Biochemist: The target is a BON domain-containing protein from Actinomycetes.

Target sequence: MPEATYQVRVSGVIPDELLAELHDLTVSVEPPETVLHGSLPDQSAVVGLISRIHGLGLRLIEVRRLPAPEGPGGF

Starting minibinder sequence: SAAELARRYGALGGLRGLILFLREYIAADRRKIASRERSGRTSPRTIAADKRSAAALERFLREEEERARQ

Computed backbone of the complex, before any changes:
């Protein structure tokens, strides 16, 4: 059940009510798109986000799981 | 619906739950797109955008399926 970092690109504007529930995501609005970037605690959270975006009538443009950070050669 | 799929497969949890959700969600989305295309009441631009969205989710599914095999 590992925490992971995702980037989710959505066509349209996400309501403030949903944004308030997305605690560990950074939101960028780049009309006509919204980009969510950050951590989700588990795969159930990913399923929930996709379902919520669909229920709002918004189009998912891209969903990516980002690799773990690779700092300058170290931990 | 997407909410019903999310309840079923979200409760299952983990990578398997995500994969099963994506498979069913994408299949349903593809069927809806095809129906709308046949009806002719949805613009070709919208149909193309919906198809690109479905393809993006398919790529995500394939990546998660690959992770499950590792």
């Amino acid at each position: 059940m590992p925490e992971a970092t995702y980037q989710v690109r959505v066509s349209g504007v996400i309501p403030d009510e949903l944004l308030a529930e997305l605690h560990d995501l950074t939101v960028s609005v780049e009309p006509p798109e919204t980009v969510l970037h950050g951590s989700l605690p588990d795969q159930s959270a990913v399923v929930g986000l996709i379902s919520r975006i669909h229920g709002l009538g918004l189009r998912l443009i891209e969903v990516r799981r980002l690799p773990a950070p690779e700092g300058p050669g170290g931990f | 619906s997407a909410a019903e799929l999310a309840r079923r497969y979200g409760a299952l949890g983990g990578l398997r739950g995500l994969i099963l959700f994506l498979r069913e969600y994408i299949a349903a989305d593809r069927r809806k797109i095809a129906s709308r295309e046949r009806s002719g009441r949805t613009s070709p631009r919208t149909i193309a955008a919906d198809k690109r969205s479905a393809a993006a989710l398919e790529r995500f599914l394939r990546e998660e399926e690959e992770r499950a095999r590792q």

Structural biologist: All structures here are computed, and each mutation's effect is inferred from those predictions rather than measured.

Biochemist: What does p.Phe21Asp/p.Phe60Lys/p.Glu64Val/p.Arg67Glu do to the binder?

Structural biologist: Binder Phe21 rests on target Val47 and Ile50, and binder Phe60 on target Tyr6, Val46 and Val63. Binder Arg67 and, marginally, Glu64 meet target Arg65. Predicted affinity decreases, so the starting design remains our template. No reliable placement emerges, plausibly because charges replace two rings that cover nonpolar surface.

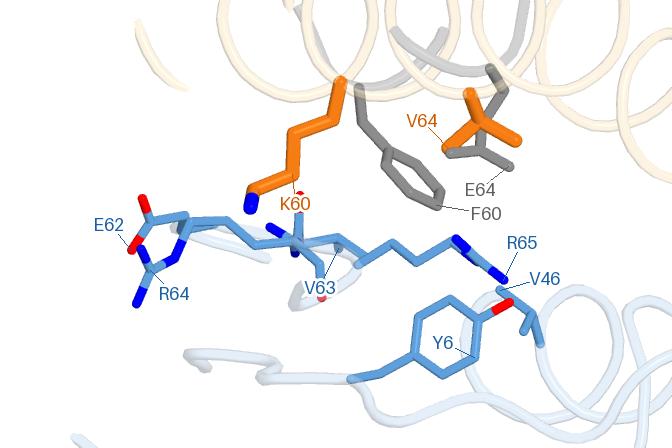
Mutations p.Phe60Lys/p.Glu64Val, overlaid on the template's pose near target Tyr6, Val46, Val63 and Arg65, with old side chains gray, new ones orange and target residues blue. Here and below, any dashes link polar atoms that lie close in one sampled model; some don't hold up in repeat predictions, and the text doesn't count them.

Biochemist: What about p.Tyr25Ala?

Structural biologist: Tyr25, in the binder's second helix, lies against target Ile50 and His54 and hydrogen-bonds to the histidine. The variant comes out far ahead in the prediction and becomes the template. Alanine makes no lasting contact, but binder Phe21 now reaches target Ser51, and binder Asp29 hydrogen-bonds to target His54. Removing the bulky ring may let the helix settle better.

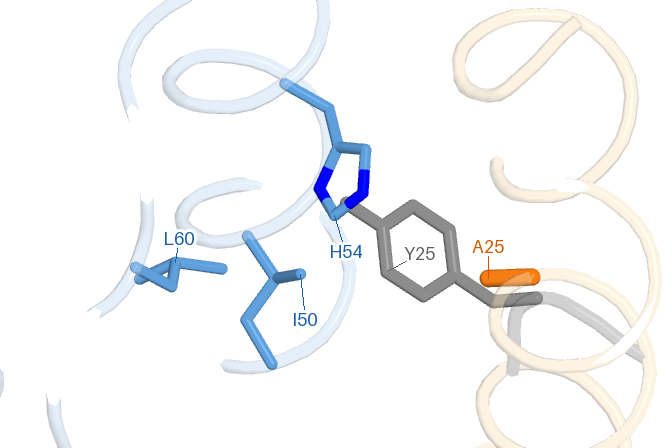
Mutation p.Tyr25Ala beside target Ile50, His54 and Leu60.

Biochemist: How does p.Leu15Gln/p.Leu18Ile/p.Ala49Tyr/p.Ser53Arg fare?

Structural biologist: Binder Leu15 grazes target Gln43, while binder Leu18 covers target Gln43, Val46 and Val47. Binder Ala49 and Ser53 meet target Arg59, and the serine hydrogen-bonds to the backbone of target Leu60. By the model, binding is much less likely. The arrangement is uncertain, but an arginine beside target Arg59 could bring crowding and repulsion.

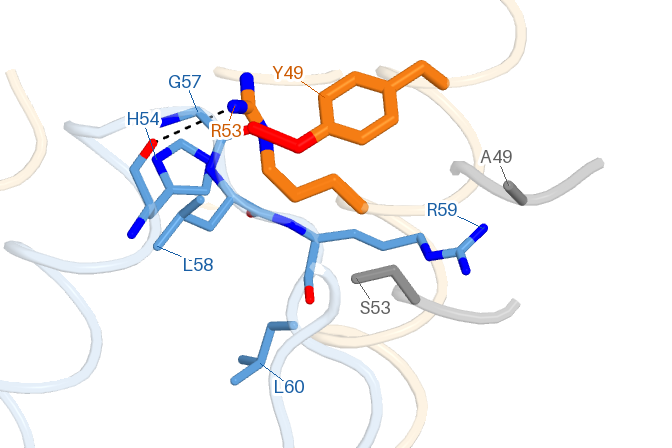
Mutations p.Ala49Tyr/p.Ser53Arg near target Leu58, Arg59 and Leu60.

Biochemist: And the glutamines in p.Asp29Gln/p.Asp50Gln/p.Ser53Gln/p.Glu64Gln?

Structural biologist: The original residues supply, respectively, the hydrogen bond to target His54, a salt bridge to target Arg59, the bond to target Leu60's backbone, and a faint touch on target Arg65. Predicted affinity falls sharply, with no dependable pose. Disturbing several polar contacts together may be responsible.

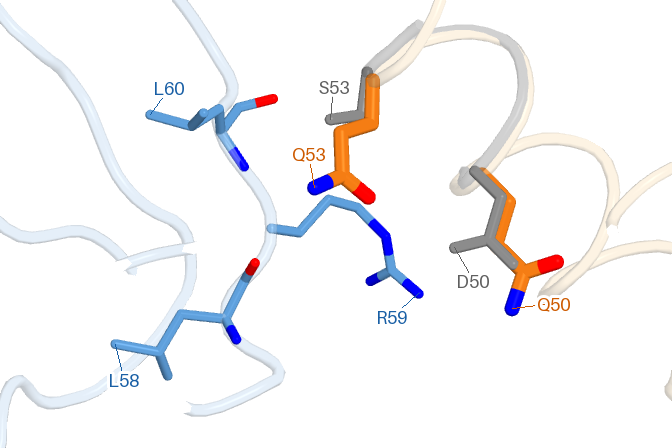
Mutations p.Asp50Gln/p.Ser53Gln, overlaid on the template's pose by target Leu58, Arg59 and Leu60.

Biochemist: What happens with p.Gly10Tyr/p.Leu22Lys/p.Ser53Tyr/p.Ala56Leu?

Structural biologist: Gly10, in the binder's first helix, hydrogen-bonds through its backbone to target Ser44. Binder Leu22 skims target Ile50, and binder Ala56 the target strand from Leu60 to Glu62. The set is predicted to be strongly deleterious. The model cannot place it reliably; perhaps tyrosines do not fit where such small residues sit.

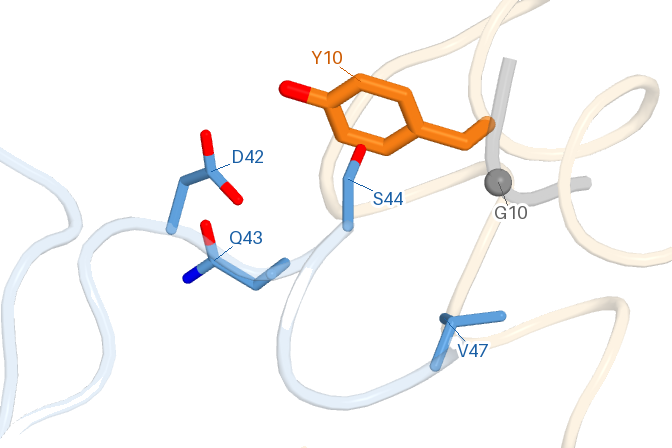
Mutation p.Gly10Tyr, overlaid on the template's pose near target Gln43, Ser44 and Val47.

Biochemist: And p.Ala3Tyr/p.Ser53Lys/p.Phe60Val/p.Arg67Gln?

Structural biologist: Binder Ala3 brushes target Ser51. The others line the third helix, facing target Arg59 and Leu60, the patch around target Val63, and target Arg65, respectively. This variant falls far behind in the prediction and has no trustworthy pose. That helix may lose its grip at several points.

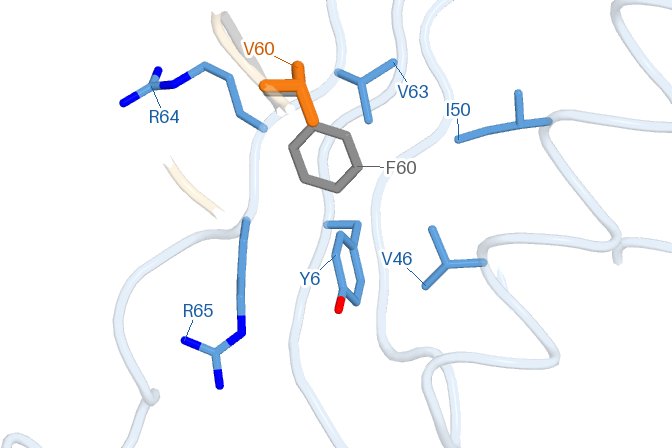
Mutation p.Phe60Val, overlaid on the template's pose among target Tyr6, Val46 and Val63.

Biochemist: What does p.Arg67Tyr do alone?

Structural biologist: Binder Arg67 lies against target Arg65 although both are positive. Predicted affinity decreases. Tyrosine keeps that contact, binder Phe60 gains target Arg64, and binder Glu64 forms a salt bridge with target Arg65. These contacts do not explain the decline.

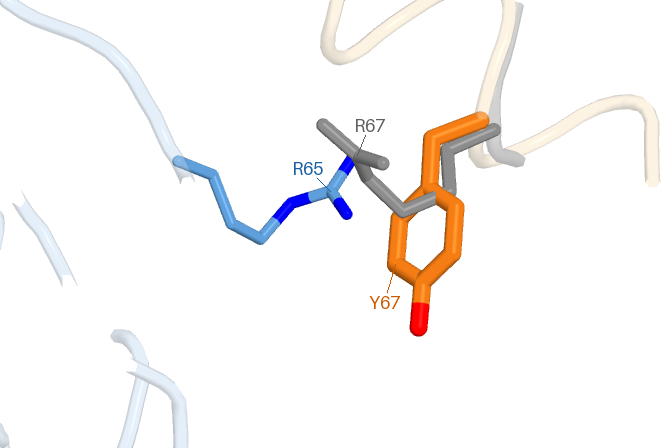
Mutation p.Arg67Tyr beside target Arg65.

Biochemist: And p.Asp29Gln by itself?

Structural biologist: Binder Asp29 hydrogen-bonds to target His54. The mutation is predicted to be roughly neutral and is not kept. Glutamine finds no stable partner, and binder Ala2 also leaves target His54, suggesting that these histidine contacts are dispensable.

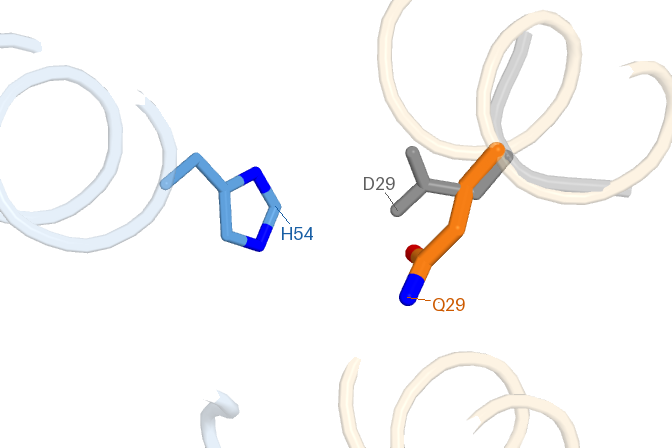
Mutation p.Asp29Gln beside target His54.

Biochemist: How about p.Ala6Ser/p.Leu18Ile/p.Ala49Met/p.Arg67Tyr?

Structural biologist: Binder Ala6 lightly meets target Val47 and Ser51, on the helix that binder Leu18 covers. Binder Ala49 and Arg67 touch target Arg59 and Arg65, respectively. Modelled affinity drops steeply. The binder shifts: its Ser6 meets target Ala45 and its Tyr67 adds target Met1, but its Ile18 retains only target Val47, and the bond to target Ser44 disappears. Isoleucine's different branching could contribute, though it is not tested alone.

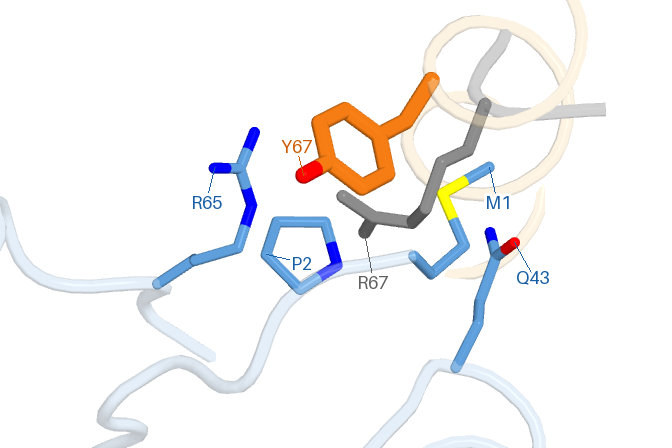
Mutation p.Arg67Tyr near target Met1 and Arg65, with the template overlaid on the new pose.

Biochemist: What comes of p.Phe60Trp?

Structural biologist: Binder Phe60 sits among target Tyr6, Val46 and Val63. The variant is far less likely to bind, by the model. Tryptophan trades target Tyr6 for Val47 and Ile50. The binder moves, bringing its Leu15 and Ile19 onto target Val47 but losing hydrogen bonds to target Ser44 and Ser51. The larger ring apparently cannot fit the original arrangement.

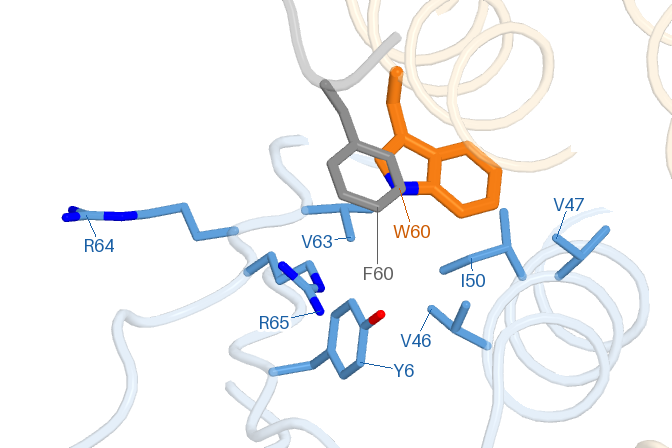
Mutation p.Phe60Trp among target Tyr6, Val46, Val47, Ile50 and Val63.

Biochemist: And p.Arg67Ala?

Structural biologist: This replaces the long side chain resting on target Arg65. It is predicted to be strongly deleterious. Alanine hardly reaches that residue, although the additional contacts seen with tyrosine alone reappear. Since tyrosine costs less, side-chain contact here may matter more than relieving repulsion.

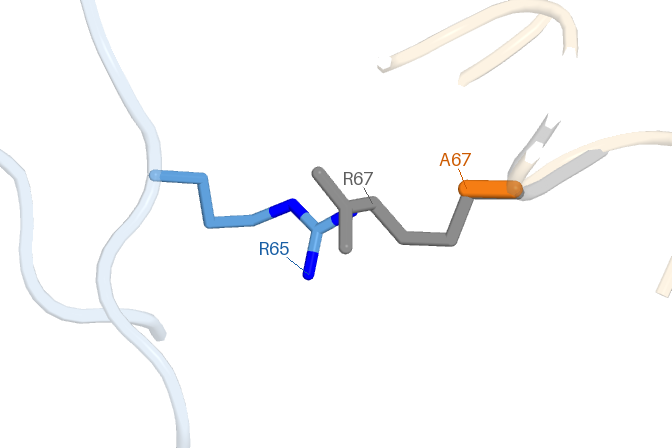
Mutation p.Arg67Ala beside target Arg65.

Biochemist: What about p.Gly10Ser/p.Leu15Met/p.Ala49Glu/p.Phe60Tyr?

Structural biologist: In order, the old residues bond to target Ser44, graze target Gln43, touch target Arg59 and cover the patch around target Val46. Predicted affinity decreases greatly. Binder Glu49 gains a salt bridge to target Arg59, but binder Ser10 lacks glycine's hydrogen bond and binder Tyr60 loses target Val46. Those losses may outweigh the added charge pair.

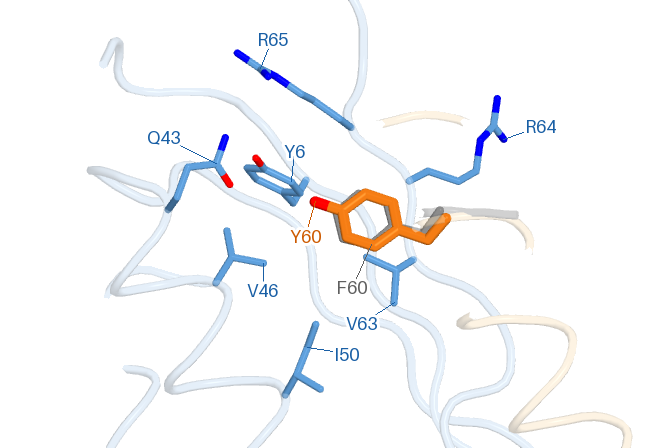
Mutation p.Phe60Tyr among target Tyr6, Val46 and Val63.

Biochemist: How does p.Phe60Ile compare?

Structural biologist: It replaces the same ring on target Tyr6, Val46 and Val63. The variant lands far behind in the prediction, without a settled pose. Hydrophobicity alone seems insufficient; the patch probably suits phenylalanine's size and flat shape.

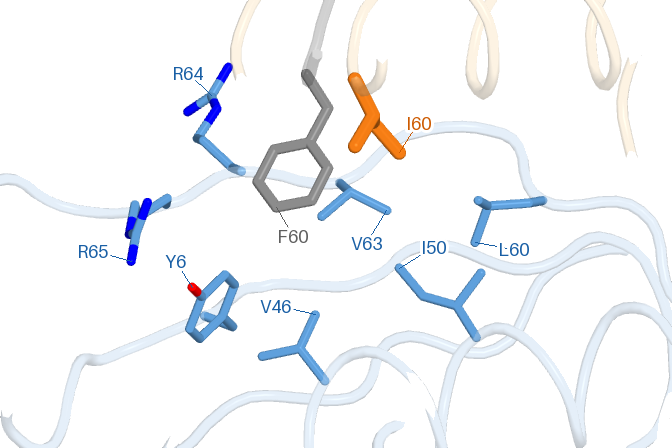
Mutation p.Phe60Ile among target Tyr6, Val46 and Val63.

Biochemist: And p.Leu18Val?

Structural biologist: Binder Leu18 spans target Gln43, Val46 and Val47. The model makes binding less likely. Valine holds only target Val47, and the binder repositions, its first helix exchanging hydrogen bonds to target Ser44 and Ser51 for ones to target Glu21 and Asp24. Leucine's reach probably helps hold the original pose.

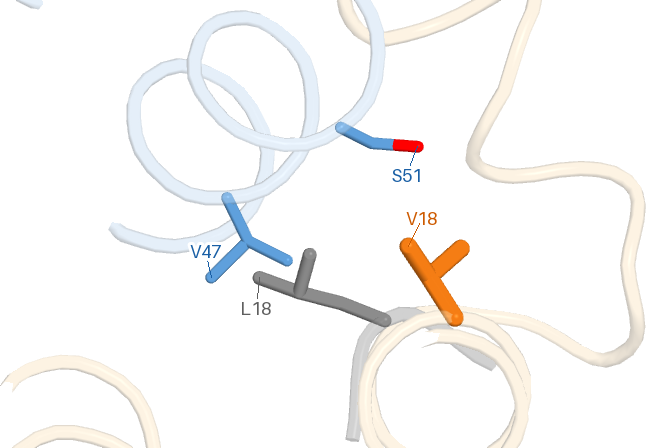
Mutation p.Leu18Val near target Val47 and Ser51, with the template overlaid on the new pose.

Biochemist: What happens with p.Ala2Thr/p.Asp29Gln/p.Lys32Arg/p.Arg59Trp?

Structural biologist: Binder Ala2 bonds through its backbone to target Ser51 and touches target His54, the partner of binder Asp29. Binder Lys32 has no persistent contact, and the binder's own Arg59 grazes target Ile61. Predicted affinity increases, making this the template. Binder Thr2 nestles against target Ser51 and His54, and binder Trp59 against target Arg64. Binder Gln29 and Arg32 make little or no contact, and binder Phe21 leaves target Ser51. Threonine's extra bulk or tryptophan's ring beside a cation could help, but neither is isolated.

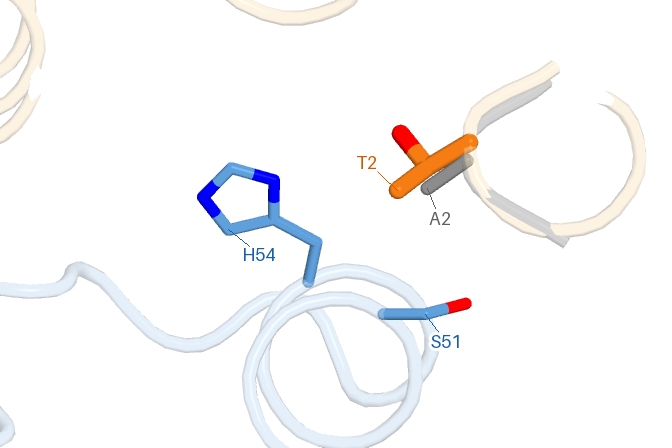
Mutation p.Ala2Thr beside target Ser51 and His54.

Biochemist: What does p.Gly14Tyr do?

Structural biologist: Gly14, in the loop between the binder's first two helices, just reaches target Gln43. The mutation is predicted to be highly deleterious, leaving no credible placement. The turn may need glycine's backbone freedom or lack room for a ring.

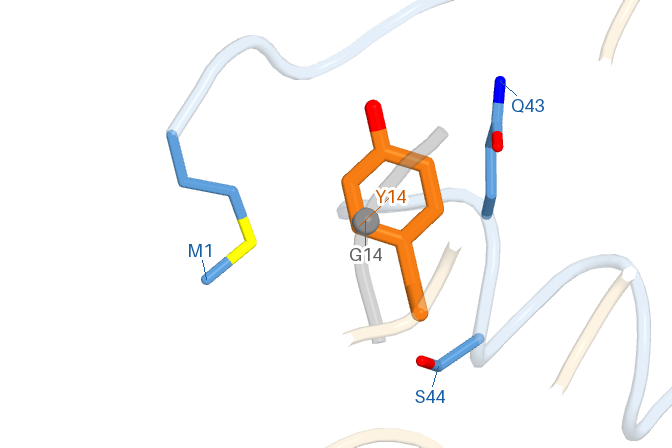
Mutation p.Gly14Tyr near target Met1, Gln43 and Ser44.

Biochemist: And p.Ala3Thr/p.Phe21Ile/p.Thr46Trp/p.Asp50Gly?

Structural biologist: Binder Ala3 and Thr46 skim target Ser51 and Arg59, respectively. Binder Phe21 covers target Val47 and Ile50, and binder Asp50 pairs with target Arg59. Computed affinity is much lower. The salt bridge vanishes, binder Ile21 slides to target Ile50, Ser51 and His54, and the displaced binder loses its bond to target Ser44. Changing two anchors together probably outweighs new contacts, such as binder Leu22 on target Ile50.

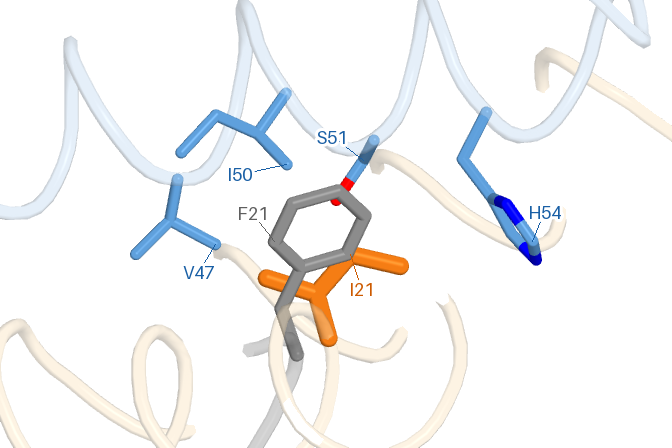
Mutation p.Phe21Ile near target Val47, Ile50, Ser51 and His54, with the template overlaid on the new pose.

Biochemist: How about p.Gly10Tyr/p.Gly13Gln/p.Ser53Phe/p.Leu57Ile?

Structural biologist: Binder Gly10 bonds to target Ser44, which binder Gly13 brushes, while binder Ser53 and Leu57 engage target Leu60. By the model, this variant is much less likely to bind. Its position is unresolved, but larger residues may obstruct both close approaches.

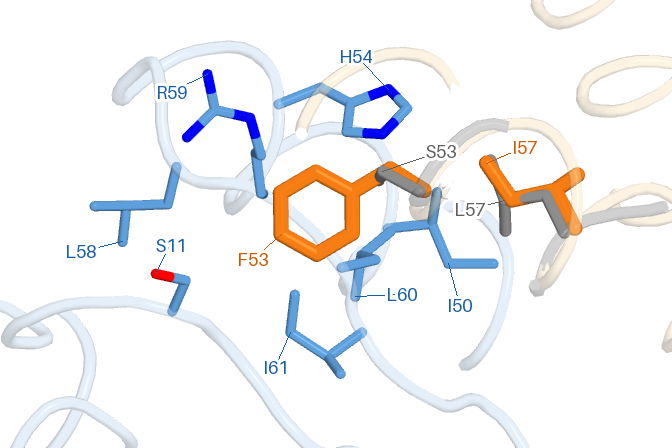
Mutations p.Ser53Phe/p.Leu57Ile, overlaid on the template's pose near target Ile50, Arg59 and Leu60.

Biochemist: And p.Ala6Gly/p.Gly14Tyr/p.Phe21Leu/p.Glu64Trp?

Structural biologist: Only binder Phe21 makes substantial contact, with target Val47 and Ile50; the others touch the target lightly. The variant trails far behind in the prediction, with no convincing pose. The loop tyrosine could suffice, given its effect alone, so leucine's effect remains unknown.

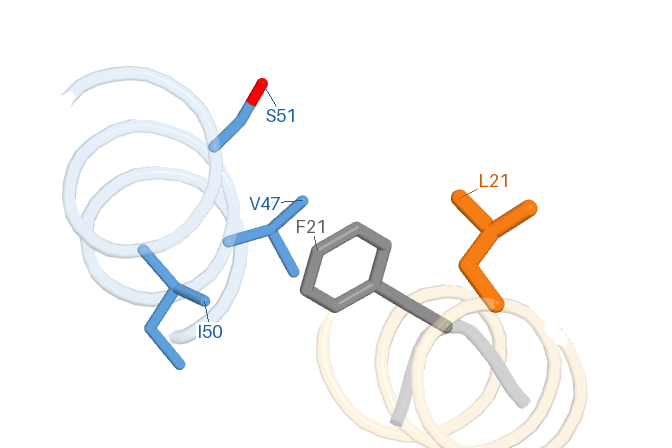
Mutation p.Phe21Leu, overlaid on the template's pose near target Val47, Ile50 and Ser51.

Biochemist: Which design comes out best overall?

Structural biologist: The template carrying p.Ala2Thr/p.Tyr25Ala/p.Asp29Gln/p.Lys32Arg/p.Arg59Trp is far ahead of the start in the prediction, with a confidently modelled interface.

Final sequence: STAELARRYGALGGLRGLILFLREAIAAQRRRIASRERSGRTSPRTIAADKRSAAALEWFLREEEERARQ

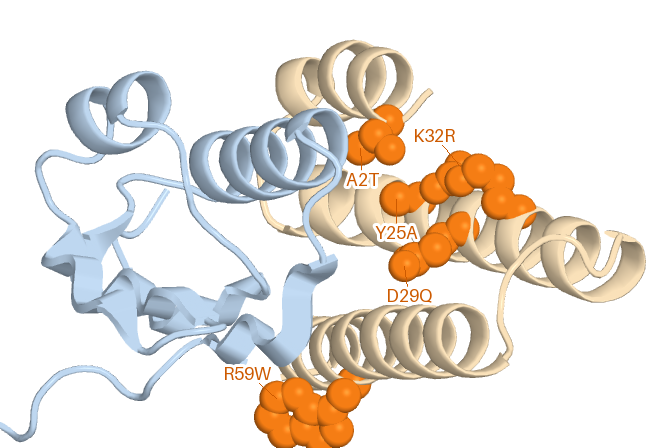
The final complex, with the target pale blue, the binder pale orange and side chains that differ from the start as orange spheres.

Biochemist: What does this target want from a binder?

Structural biologist: The predictions favor closely fitted nonpolar side chains: binder Leu18 and Phe21 over target Val46, Val47 and Ile50, binder Leu57 on target Leu60, and binder Phe60 among target Tyr6, Val46 and Val63. Single mutations support leucine at binder position 18 and phenylalanine at 60, along with glycine at 14, alanine at 25 and arginine at 67.

With evidence only from combined mutations, they also favor binder Gly10 bonding to target Ser44, binder Asp50 pairing with target Arg59, and a small binder Ser53 bonding to target Leu60's backbone. Binder Thr2 and Trp59 may add useful contact at the edges.

They argue against tyrosine at binder positions 14 and 25, shortening 18 or 67, and resizing the ring at 60. More tentatively, they disfavor bulk at 10 or 53 and charges on the target's nonpolar patch.